The target is a TUDOR domain-containing protein from bacteria, annotated as hypervirulence associated; the stretch shown may be one domain of a longer chain.
Target sequence: MKDFSTNTEVRWNWGEGHATGYIREKFTDRVVRDIDGTEVVRDADEENPAYLVEQDDGQEVLKSASELEKAET

The site is mostly acidic. Asp34, Asp36, Asp57, Glu39, Glu54 and Glu60 supply negative charge, while Trp14, Ile35, Thr38 and Val40 offer a less polar patch, with the basic Arg42 and Lys63 nearby. The binder is an antibody Fv, a heavy and a light variable domain. Its residues carry the prefix H: or L:, and target residues carry none; numbering runs sequentially along each chain. Both the structures and the binding outcomes here are computed from modeled complexes, not measured.
Starting binder sequences: VH: EVQLVESGGGLVQPGGSLRLSCAASGFTSDNPKMHWVRQAPGKGLEWVAAINLRRLTGYYADSVKGRFTISADTSKNTAYLQMNSLRAEDTAVYYCSRWESVIKLRVWGQGTLVTVSS VL: DIQMTQSPSSLSASVGDRVTITCRASQDIENRFAWYQQKPGKAPKLLIYSATSLQSGVPSRFSGSRSGTDFTLTISSLQPEDFATYYCQQNGNLPWTFGQGTKVEIK

Modelled complex:
Amino acid sequence: MKDFSTNTEVRWNWGEGHATGYIREKFTDRVVRDIDGTEVVRDADEENPAYLVEQDDGQEVLKSASELEKAET
Amino acid sequence: EVQLVESGGGLVQPGGSLRLSCAASGFTSDNPKMHWVRQAPGKGLEWVAAINLRRLTGYYADSVKGRFTISADTSKNTAYLQMNSLRAEDTAVYYCSRWESVIKLRVWGQGTLVTVSS
Amino acid sequence: DIQMTQSPSSLSASVGDRVTITCRASQDIENRFAWYQQKPGKAPKLLIYSATSLQSGVPSRFSGSRSGTDFTLTISSLQPEDFATYYCQQNGNLPWTFGQGTKVEIK
Repeated sequence: MKDFSTNTEVRWNWGEGHATGYIREKFTDRVVRDIDGTEVVRDADEENPAYLVEQDDGQEVLKSASELEKAET
Repeated sequence: EVQLVESGGGLVQPGGSLRLSCAASGFTSDNPKMHWVRQAPGKGLEWVAAINLRRLTGYYADSVKGRFTISADTSKNTAYLQMNSLRAEDTAVYYCSRWESVIKLRVWGQGTLVTVSS
Repeated sequence: DIQMTQSPSSLSASVGDRVTITCRASQDIENRFAWYQQKPGKAPKLLIYSATSLQSGVPSRFSGSRSGTDFTLTISSLQPEDFATYYCQQNGNLPWTFGQGTKVEIK
């Protein structure tokens, strides 16, 4: 079970590579967010929460814990 | 009525400065993003900058980094674009834009013209 | 930056025609895509958000579709008020990027 604290840097698959960002908010129930003109849904629960993640360029995304990895090397 | 109104455009010489304002009214959602987009005469749309109104962090296109600063005064429902070291290629109509999620609408102002010419 | 390749750059059509405009993203952007209409001297007007969702107040003759990184705006029966320039936009990354536009003119 993956669990990330606020401000942890994470990464996920995006395009042909990866994107990164910082954990800003956690959800443990189904969440629907309207992120700046795009509707995004995640069916979160305690075992697979969803996170609002902010990239360095200000883009926000909503990702399940299962889609994320800690970005440390 | 959900509305954005830009102001502060005008004629300025190269190297000069202007400050644009974007006054918001009628927004009910907590969507934190506001964007500036410009359009040079007869050309397409170019994204310029964005601010996260909750965190007050700004993000910039490469063409304006170091010259433009986006900010906001949330008590006045107004965002600002400080434009320094203006160049001829900055000549455009500048629009502010914000999403209102309650009614699923991307609101645009009517634009303010910035002309950079000797 | 994500490039948006829009085609055609212009077209001529008659009232009642079916019009199709396409846009290709340079990478997968999911549904983070919109179509806009712009008339001279006016701000852009949102038509389609989330790739396929019709903006409130937009006539049902407008529709959007997506296949992978290919996006299509269709006007099923062109009306006189639809003569304008149309832009596609990705909002998956900053900077936002727009297609170069498609000018729809009276034949």

Each variant is built from the best design so far, the reference, and replaces it only if it is predicted to bind better. In the starting design, H:Lys33, H:Lys104 and H:Arg106 face the acidic residues, while the light chain covers Trp14 and Thr38.

On the matter of L:asparagine 31 to arginine with L:arginine 32 to tyrosine, both in CDR-L1, predicted binding improves, and this variant becomes the reference. L:Arg32 packs against Trp14 and Thr38 but lies close to Lys63, another positive charge. L:Tyr32 packs against Thr38 and Val40 instead, and L:Asn91 gains a hydrogen bond to the backbone of Asp36. L:Arg31 makes only slight contact with Thr38. Relief from the like charge probably helps, though the two substitutions are not separated.

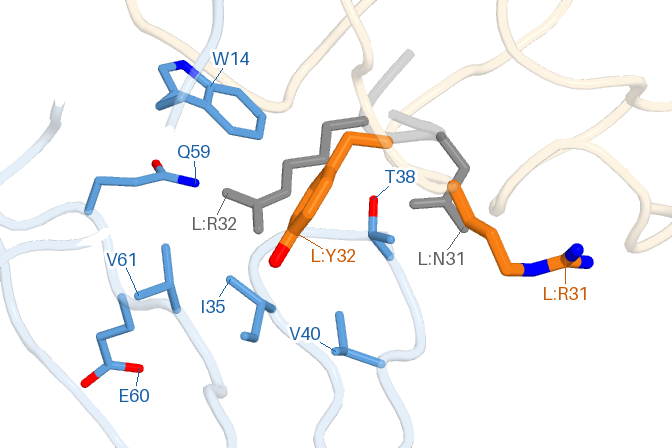
L:arginine 32 to tyrosine and L:asparagine 31 to arginine near Trp14, Thr38 and Val40, with the old side chains gray, the new ones orange and the target's residues blue. Dashes in these pictures mark polar contacts in a single prediction; the text follows the consensus of the predictions, so the two can differ.

The binder with H:asparagine 31 to arginine (CDR-H1) and H:tyrosine 59 to asparagine (CDR-H2) is predicted to outbind the reference, and takes its place. At the edited positions contacts shrink: H:Asn31 gives up a hydrogen bond to Asp36, and H:Asn59 only grazes Asp57, where the tyrosine packed. Nearby, H:Arg54 gains salt bridges with Glu54 and Glu60, and H:Thr57 hydrogen-bonds to the backbone of Asp57. These new polar contacts may outweigh the losses.

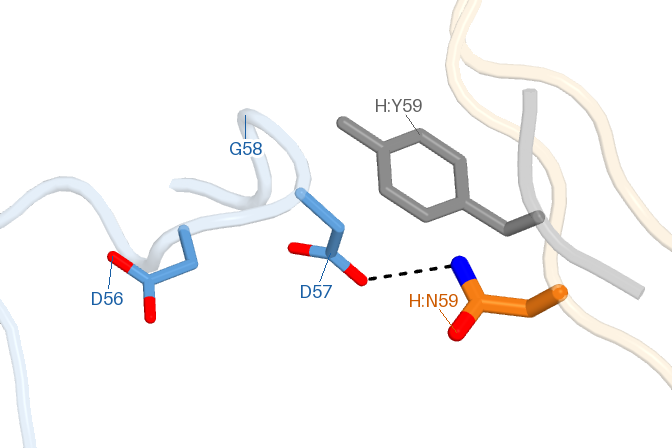
H:tyrosine 59 to asparagine beside Asp56, Asp57 and Gly58.

Against the target, the form with L:glutamine 27 to leucine, L:tyrosine 32 to tryptophan (both CDR-L1) and L:tyrosine 49 to tryptophan (framework) is predicted to perform far worse than the reference. L:Leu27 still packs on Gly15, L:Trp32 adds Ile35 to its contacts with Thr38 and Val40, and L:Trp49 packs on Thr38 and Glu39, where the tyrosine only brushed Gly37. Yet the pose shifts, and contacts from H:Arg54 to Glu54, H:Thr57 to the Asp57 backbone and H:Trp99 to Asp34 disappear. The added bulk may be what disturbs the fit.

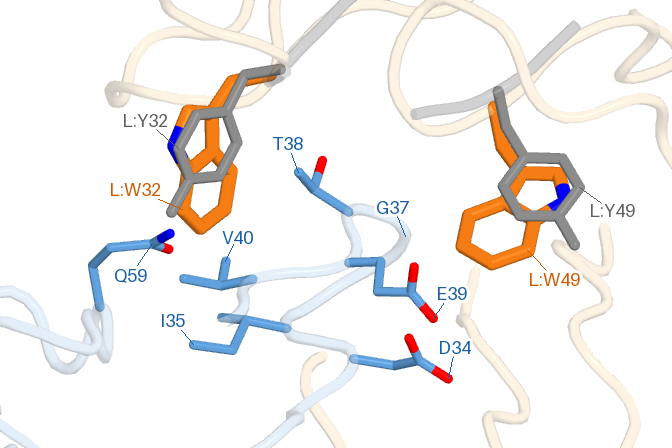
L:tyrosine 32 to tryptophan and L:tyrosine 49 to tryptophan near Ile35, Thr38, Glu39 and Val40.

On the matter of H:lysine 104 to arginine (CDR-H3), L:glutamate 30 to aspartate (CDR-L1) and L:tyrosine 49 to asparagine, predicted binding suffers badly. The pose is a different one. H:Lys104 pairs with Glu39, whereas H:Arg104 pairs with Glu54 and Glu60 and hydrogen-bonds to the Gly58 backbone. L:Asn49 reaches the backbone of Asp57. L:Glu30 had bridged Arg42 and Lys63; L:Asp30 holds no steady contact, perhaps because its side chain is shorter.

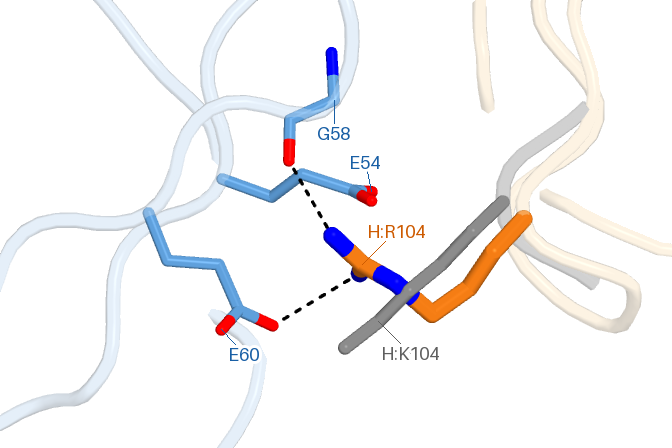
H:lysine 104 to arginine near Glu54, Gly58 and Glu60, with the old binder laid onto the new pose.

The binder with L:tyrosine 32 to glutamine and L:serine 50 to tyrosine (CDR-L2) is predicted to underperform the reference by a wide margin. In the reference, L:Tyr32 packs on Thr38 and Val40, and L:Ser50 hydrogen-bonds to the backbone of Glu39. The model cannot place the variant with confidence, so its new contacts cannot be read. Glutamine's lack of an aromatic ring may contribute.

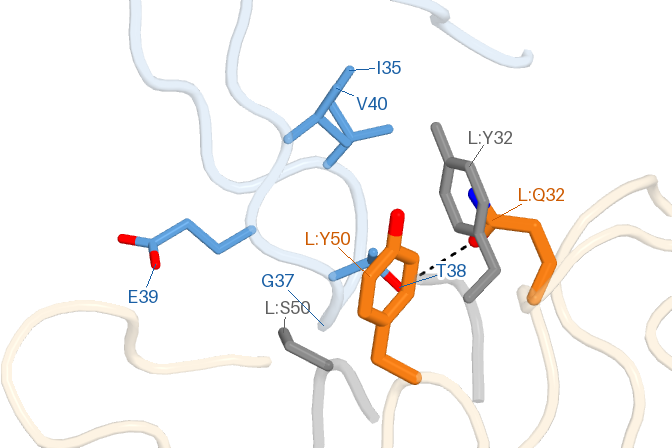
L:serine 50 to tyrosine and L:tyrosine 32 to glutamine near Thr38, Glu39 and Val40.

Against the target, the form with H:arginine 55 to lysine (CDR-H2), L:tyrosine 49 to valine and L:serine 50 to glutamine is predicted to perform far worse than the reference. H:Arg55 forms a salt bridge with Glu54, despite lying near Arg24; L:Tyr49 grazes Gly37, and L:Ser50 holds the Glu39 backbone. No reliable placement emerges for the variant. Lysine keeps the positive charge, so loss of charge cannot be the explanation, and the contacts offer no other.

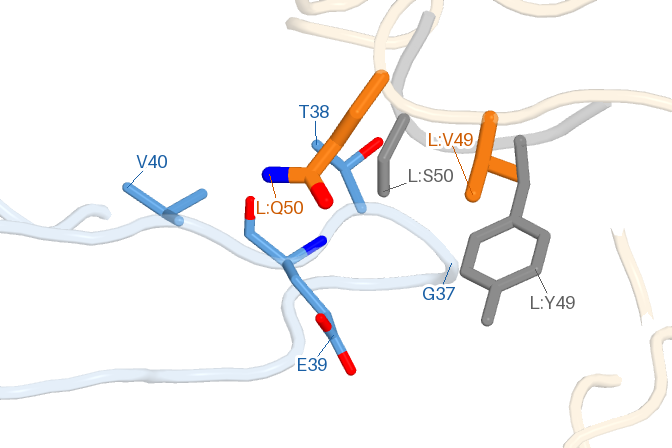
L:serine 50 to glutamine and L:tyrosine 49 to valine near Gly37, Thr38 and Glu39, with the variant laid onto the earlier design's pose.

On the matter of H:serine 101 to glycine (CDR-H3) and L:asparagine 91 to phenylalanine (CDR-L3), binding is predicted to suffer heavily. H:Ser101 touches Asp34 only lightly, but L:Asn91 hydrogen-bonds to both Thr38 and the backbone of Asp36. A phenylalanine side chain cannot replace those bonds, a likely part of the problem. The variant's own pose is too uncertain to interpret.

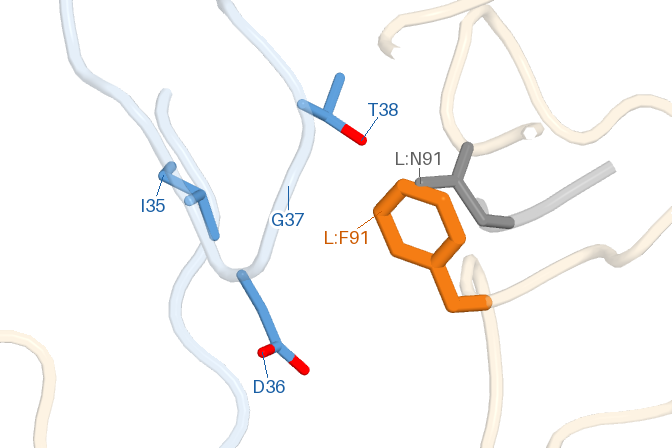
L:asparagine 91 to phenylalanine near Asp36 and Thr38.

The binder with H:arginine 106 to glycine (CDR-H3) and L:tyrosine 49 to arginine is predicted to fall far short of the reference. H:Arg106 makes a salt bridge with Asp36 and also hydrogen-bonds to its backbone. Glycine has no side chain to do either, which probably matters, although L:Arg49 arrives at the same time and the variant is not placed confidently.

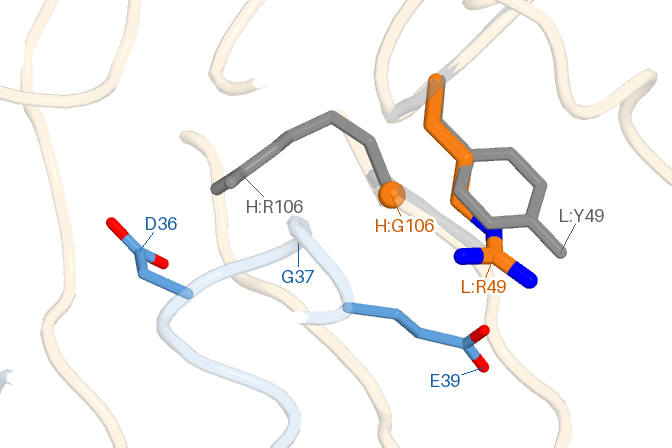
L:tyrosine 49 to arginine and H:arginine 106 to glycine near Asp36, Gly37 and Glu39, with the variant laid onto the earlier design's pose.

Against the target, the form with L:aspartate 28 to tyrosine and L:tyrosine 32 to phenylalanine, both in CDR-L1, is predicted to perform far worse than the reference. L:Asp28 had slight contact with Trp14; L:Tyr28 has no steady contact. In a different pose, L:Phe32 leaves Thr38 and Val40 for Trp14, Gln55, Gln59 and Val61. The contacts do not show which substitution moves the binder.

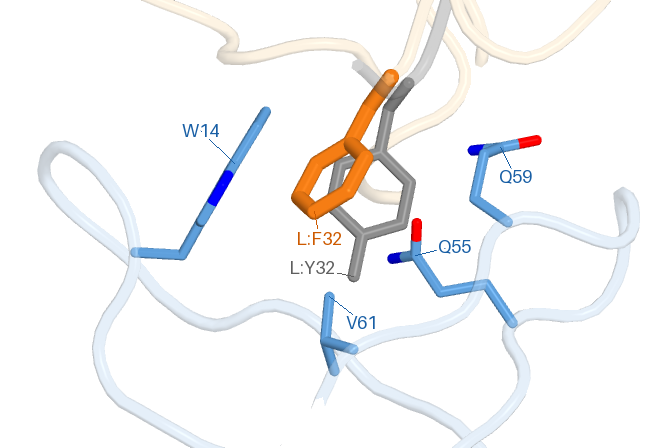
L:tyrosine 32 to phenylalanine near Trp14, Gln55, Gln59 and Val61, with the old binder laid onto the new pose.

On the matter of H:arginine 31 to asparagine, H:asparagine 59 to histidine and L:asparagine 93 to serine (CDR-L3), predicted binding improves, and this variant becomes the reference. H:Asn31 regains its hydrogen bond to Asp36. H:His59 both packs on Asp57 and hydrogen-bonds to it, where asparagine scarcely touched it. L:Ser93 keeps its packing on Trp14 but drops a hydrogen bond. The added polar contacts with the two aspartates plausibly help, but the three substitutions share the credit.

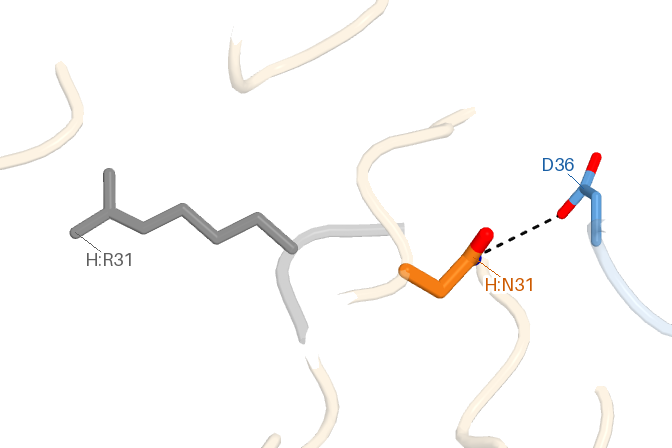
H:arginine 31 to asparagine beside Asp36.

The binder with L:tyrosine 32 to phenylalanine and L:serine 93 to asparagine is predicted to underperform the reference by a large margin. Locally little seems wrong: L:Phe32 still packs on Thr38 and Val40, and L:Asn93 adds a hydrogen bond to Trp14. Across the interface, however, H:Thr57 and H:His59 lose their hydrogen bonds at Asp57. The contacts do not reveal why.

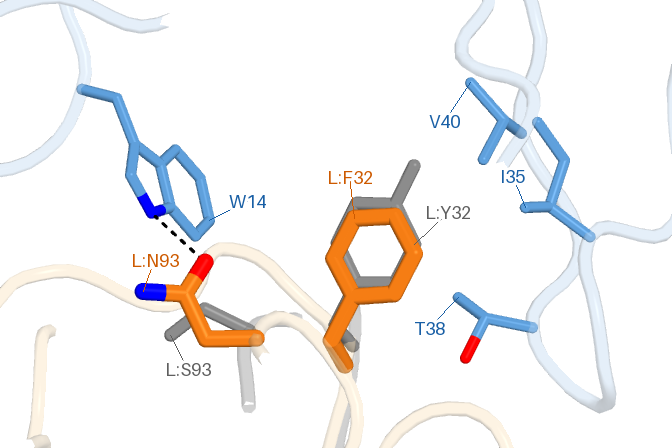
L:tyrosine 32 to phenylalanine and L:serine 93 to asparagine near Trp14, Thr38 and Val40.

Against the target, the form with H:threonine 57 to isoleucine (CDR-H2), L:phenylalanine 33 to leucine (CDR-L1) and L:serine 93 to asparagine is predicted to perform far worse than the reference. H:Ile57 packs on Asp57 but cannot make threonine's side-chain hydrogen bond to the backbone there, a probable cost. Position L:33 has no steady target contact either way, and L:Asn93 still packs on Trp14. H:Asn31 also loses Asp36, and L:Gln27 loses Gly15.

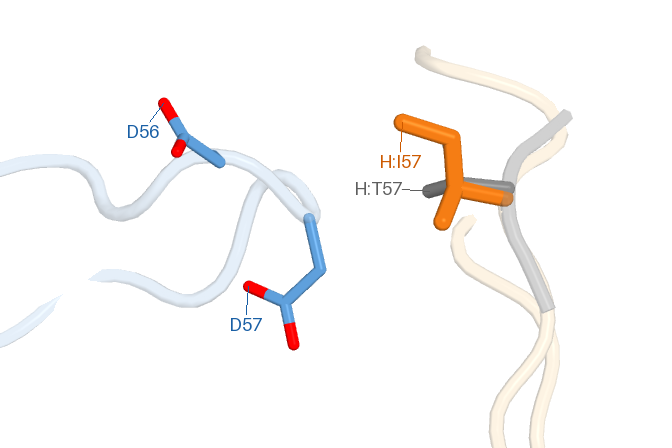
H:threonine 57 to isoleucine beside Asp56 and Asp57.

On the matter of H:histidine 59 to tyrosine, L:tyrosine 32 to phenylalanine and L:tryptophan 96 to tyrosine (CDR-L3), predicted binding suffers, though less drastically than in the previous variant. H:Tyr59 packs on Asp57 without histidine's hydrogen bond. L:Phe32 gains Ile35, and L:Tyr96 hydrogen-bonds to Asp36, which tryptophan barely reached. Against these gains, H:Thr57 loses the Asp57 backbone and L:Glu30 trades its salt bridge with Arg42 for packing on Trp14. Lost polar contacts may tip the balance.

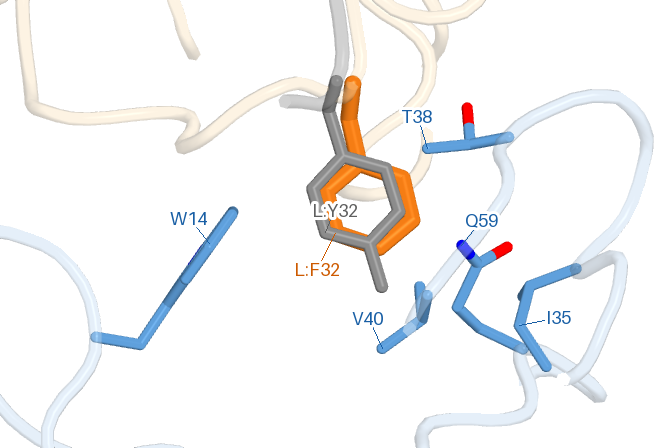
L:tyrosine 32 to phenylalanine near Trp14, Ile35, Thr38 and Val40.

The binder with H:lysine 33 to tyrosine (CDR-H1) and L:tyrosine 32 to phenylalanine is predicted to bind far less well than the reference. H:Lys33 packs on Asp36 and hydrogen-bonds to Gln59. In the shifted pose, H:Tyr33 meets Glu9 and Asp56 instead, L:Phe32 moves to Trp14, Gln55 and Gln59, and the hydrogen bonds from H:Asn31, H:Thr57 and H:His59 vanish. Losing a positive charge amid acidic residues is a plausible cause.

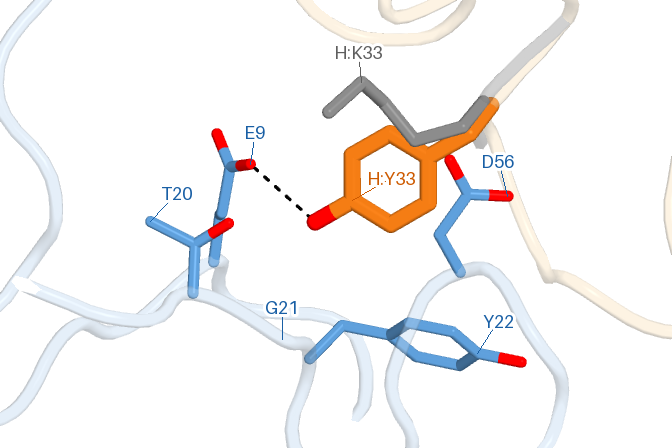
H:lysine 33 to tyrosine near Glu9, Thr20 and Asp56, with the old binder laid onto the new pose.

Against the target, the form with H:lysine 33 to tyrosine and H:threonine 57 to isoleucine is predicted to perform far worse than the reference. The pose shifts again: H:Tyr33 grazes Thr20 and Asp56, and H:Ile57 grazes Glu72 and Thr73. L:Ile2 newly packs on Trp14. Both substitutions remove polar groups that served the acidic site, which may explain the result.

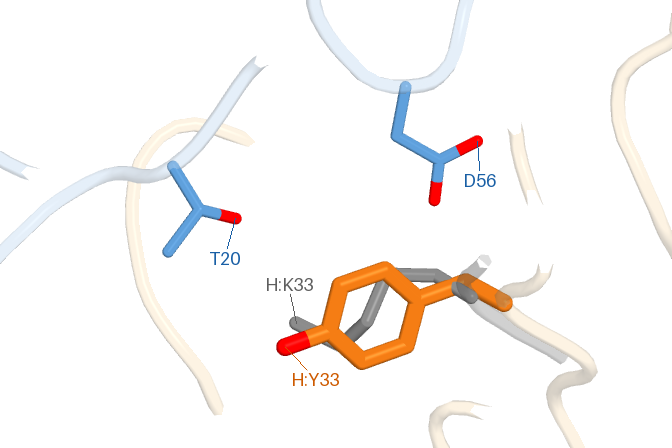
H:lysine 33 to tyrosine near Thr20 and Asp56, with the old binder laid onto the new pose.

On the matter of H:histidine 59 to tyrosine and L:tryptophan 96 to arginine, binding is predicted to suffer, plainly but not drastically. H:Tyr59 packs on Asp57 and hydrogen-bonds to the backbone of Asp57 and Gly58. L:Arg96 gains a salt bridge with Asp36 and a hydrogen bond to Gln59. Meanwhile H:Lys33 loses Gln59, H:Thr57 loses the Asp57 backbone, and L:Ser93 exchanges packing on Trp14 for a hydrogen bond. The new contacts look favorable, so they do not account for the outcome.

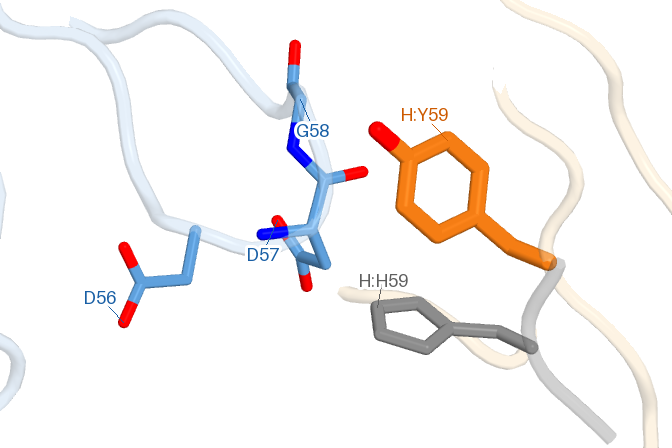
H:histidine 59 to tyrosine beside Asp56, Asp57 and Gly58.

The binder with H:lysine 33 to tyrosine, L:tyrosine 32 to phenylalanine and L:serine 93 to asparagine is predicted to underperform the reference severely. The reference contacts at stake are H:Lys33 with Asp36 and Gln59, L:Tyr32 with Thr38 and Val40, and L:Ser93 with Trp14. The variant has no dependable pose, so their replacements cannot be judged; the lost lysine charge may again contribute.

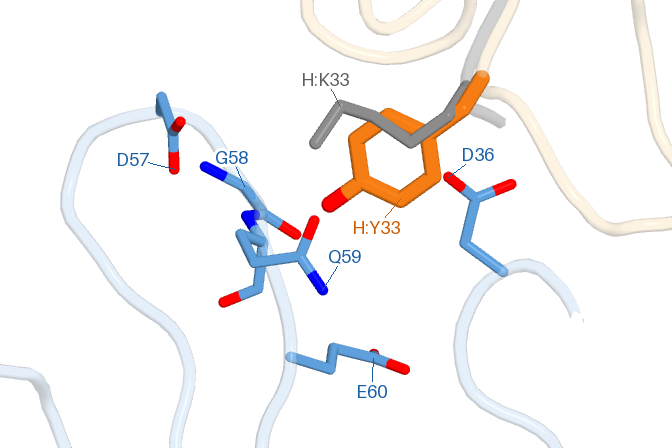
H:lysine 33 to tyrosine near Asp36, Gly58 and Gln59, with the variant laid onto the earlier design's pose.

The best design overall is therefore the one with H:Asn31, H:His59 and L:Ser93, which also keeps L:Arg31 and L:Tyr32. It is predicted to bind far better than the starting design.
Final binder sequences: VH: EVQLVESGGGLVQPGGSLRLSCAASGFTSDNPKMHWVRQAPGKGLEWVAAINLRRLTGHYADSVKGRFTISADTSKNTAYLQMNSLRAEDTAVYYCSRWESVIKLRVWGQGTLVTVSS VL: DIQMTQSPSSLSASVGDRVTITCRASQDIERYFAWYQQKPGKAPKLLIYSATSLQSGVPSRFSGSRSGTDFTLTISSLQPEDFATYYCQQNGSLPWTFGQGTKVEIK

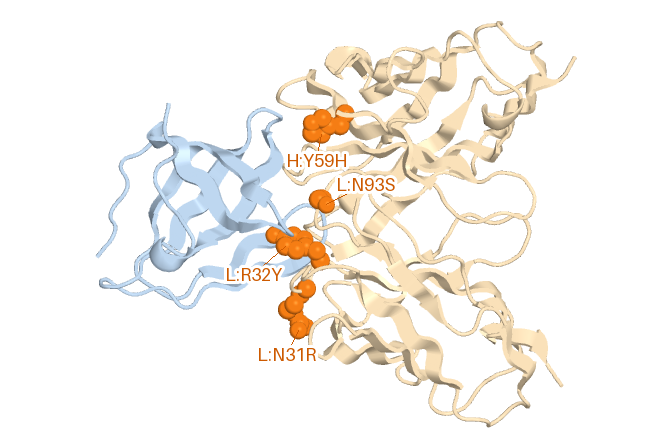
The whole final complex, with the target pale blue, the binder pale orange and the side chains that differ from the start shown as orange spheres.

Taken together, the predictions favor a binder that meets this target's acidic surface with positive and hydrogen-bonding side chains. H:Arg106 and H:Lys33 serve Asp36, H:Arg55 serves Glu54, and H:Lys104 serves Glu39; every replacement tried at these positions accompanies a large predicted loss, even when the charge is kept. Around Asp57, a small polar threonine at H:57 and a histidine at H:59 look best, with tyrosine at H:59 disfavored in both variants that restore it. On the light chain, the predictions favor tyrosine at L:32 against Thr38 and Val40, asparagine at L:91, serine at L:50 and glutamate at L:30 near Arg42 and Lys63. Phenylalanine, tryptophan and glutamine at L:32 all appear in weaker variants, as does every change at L:Tyr49, despite its slight contact. Serine at L:93 is favored over asparagine, but only in combination with other changes. Indeed, every variant here combines substitutions, so these are preferences rather than isolated effects. What to avoid, on this evidence, is trading charged or polar groups for nonpolar ones at the acidic loops, adding bulk along the light-chain edge, and trusting a new local contact when the rest of the interface loosens.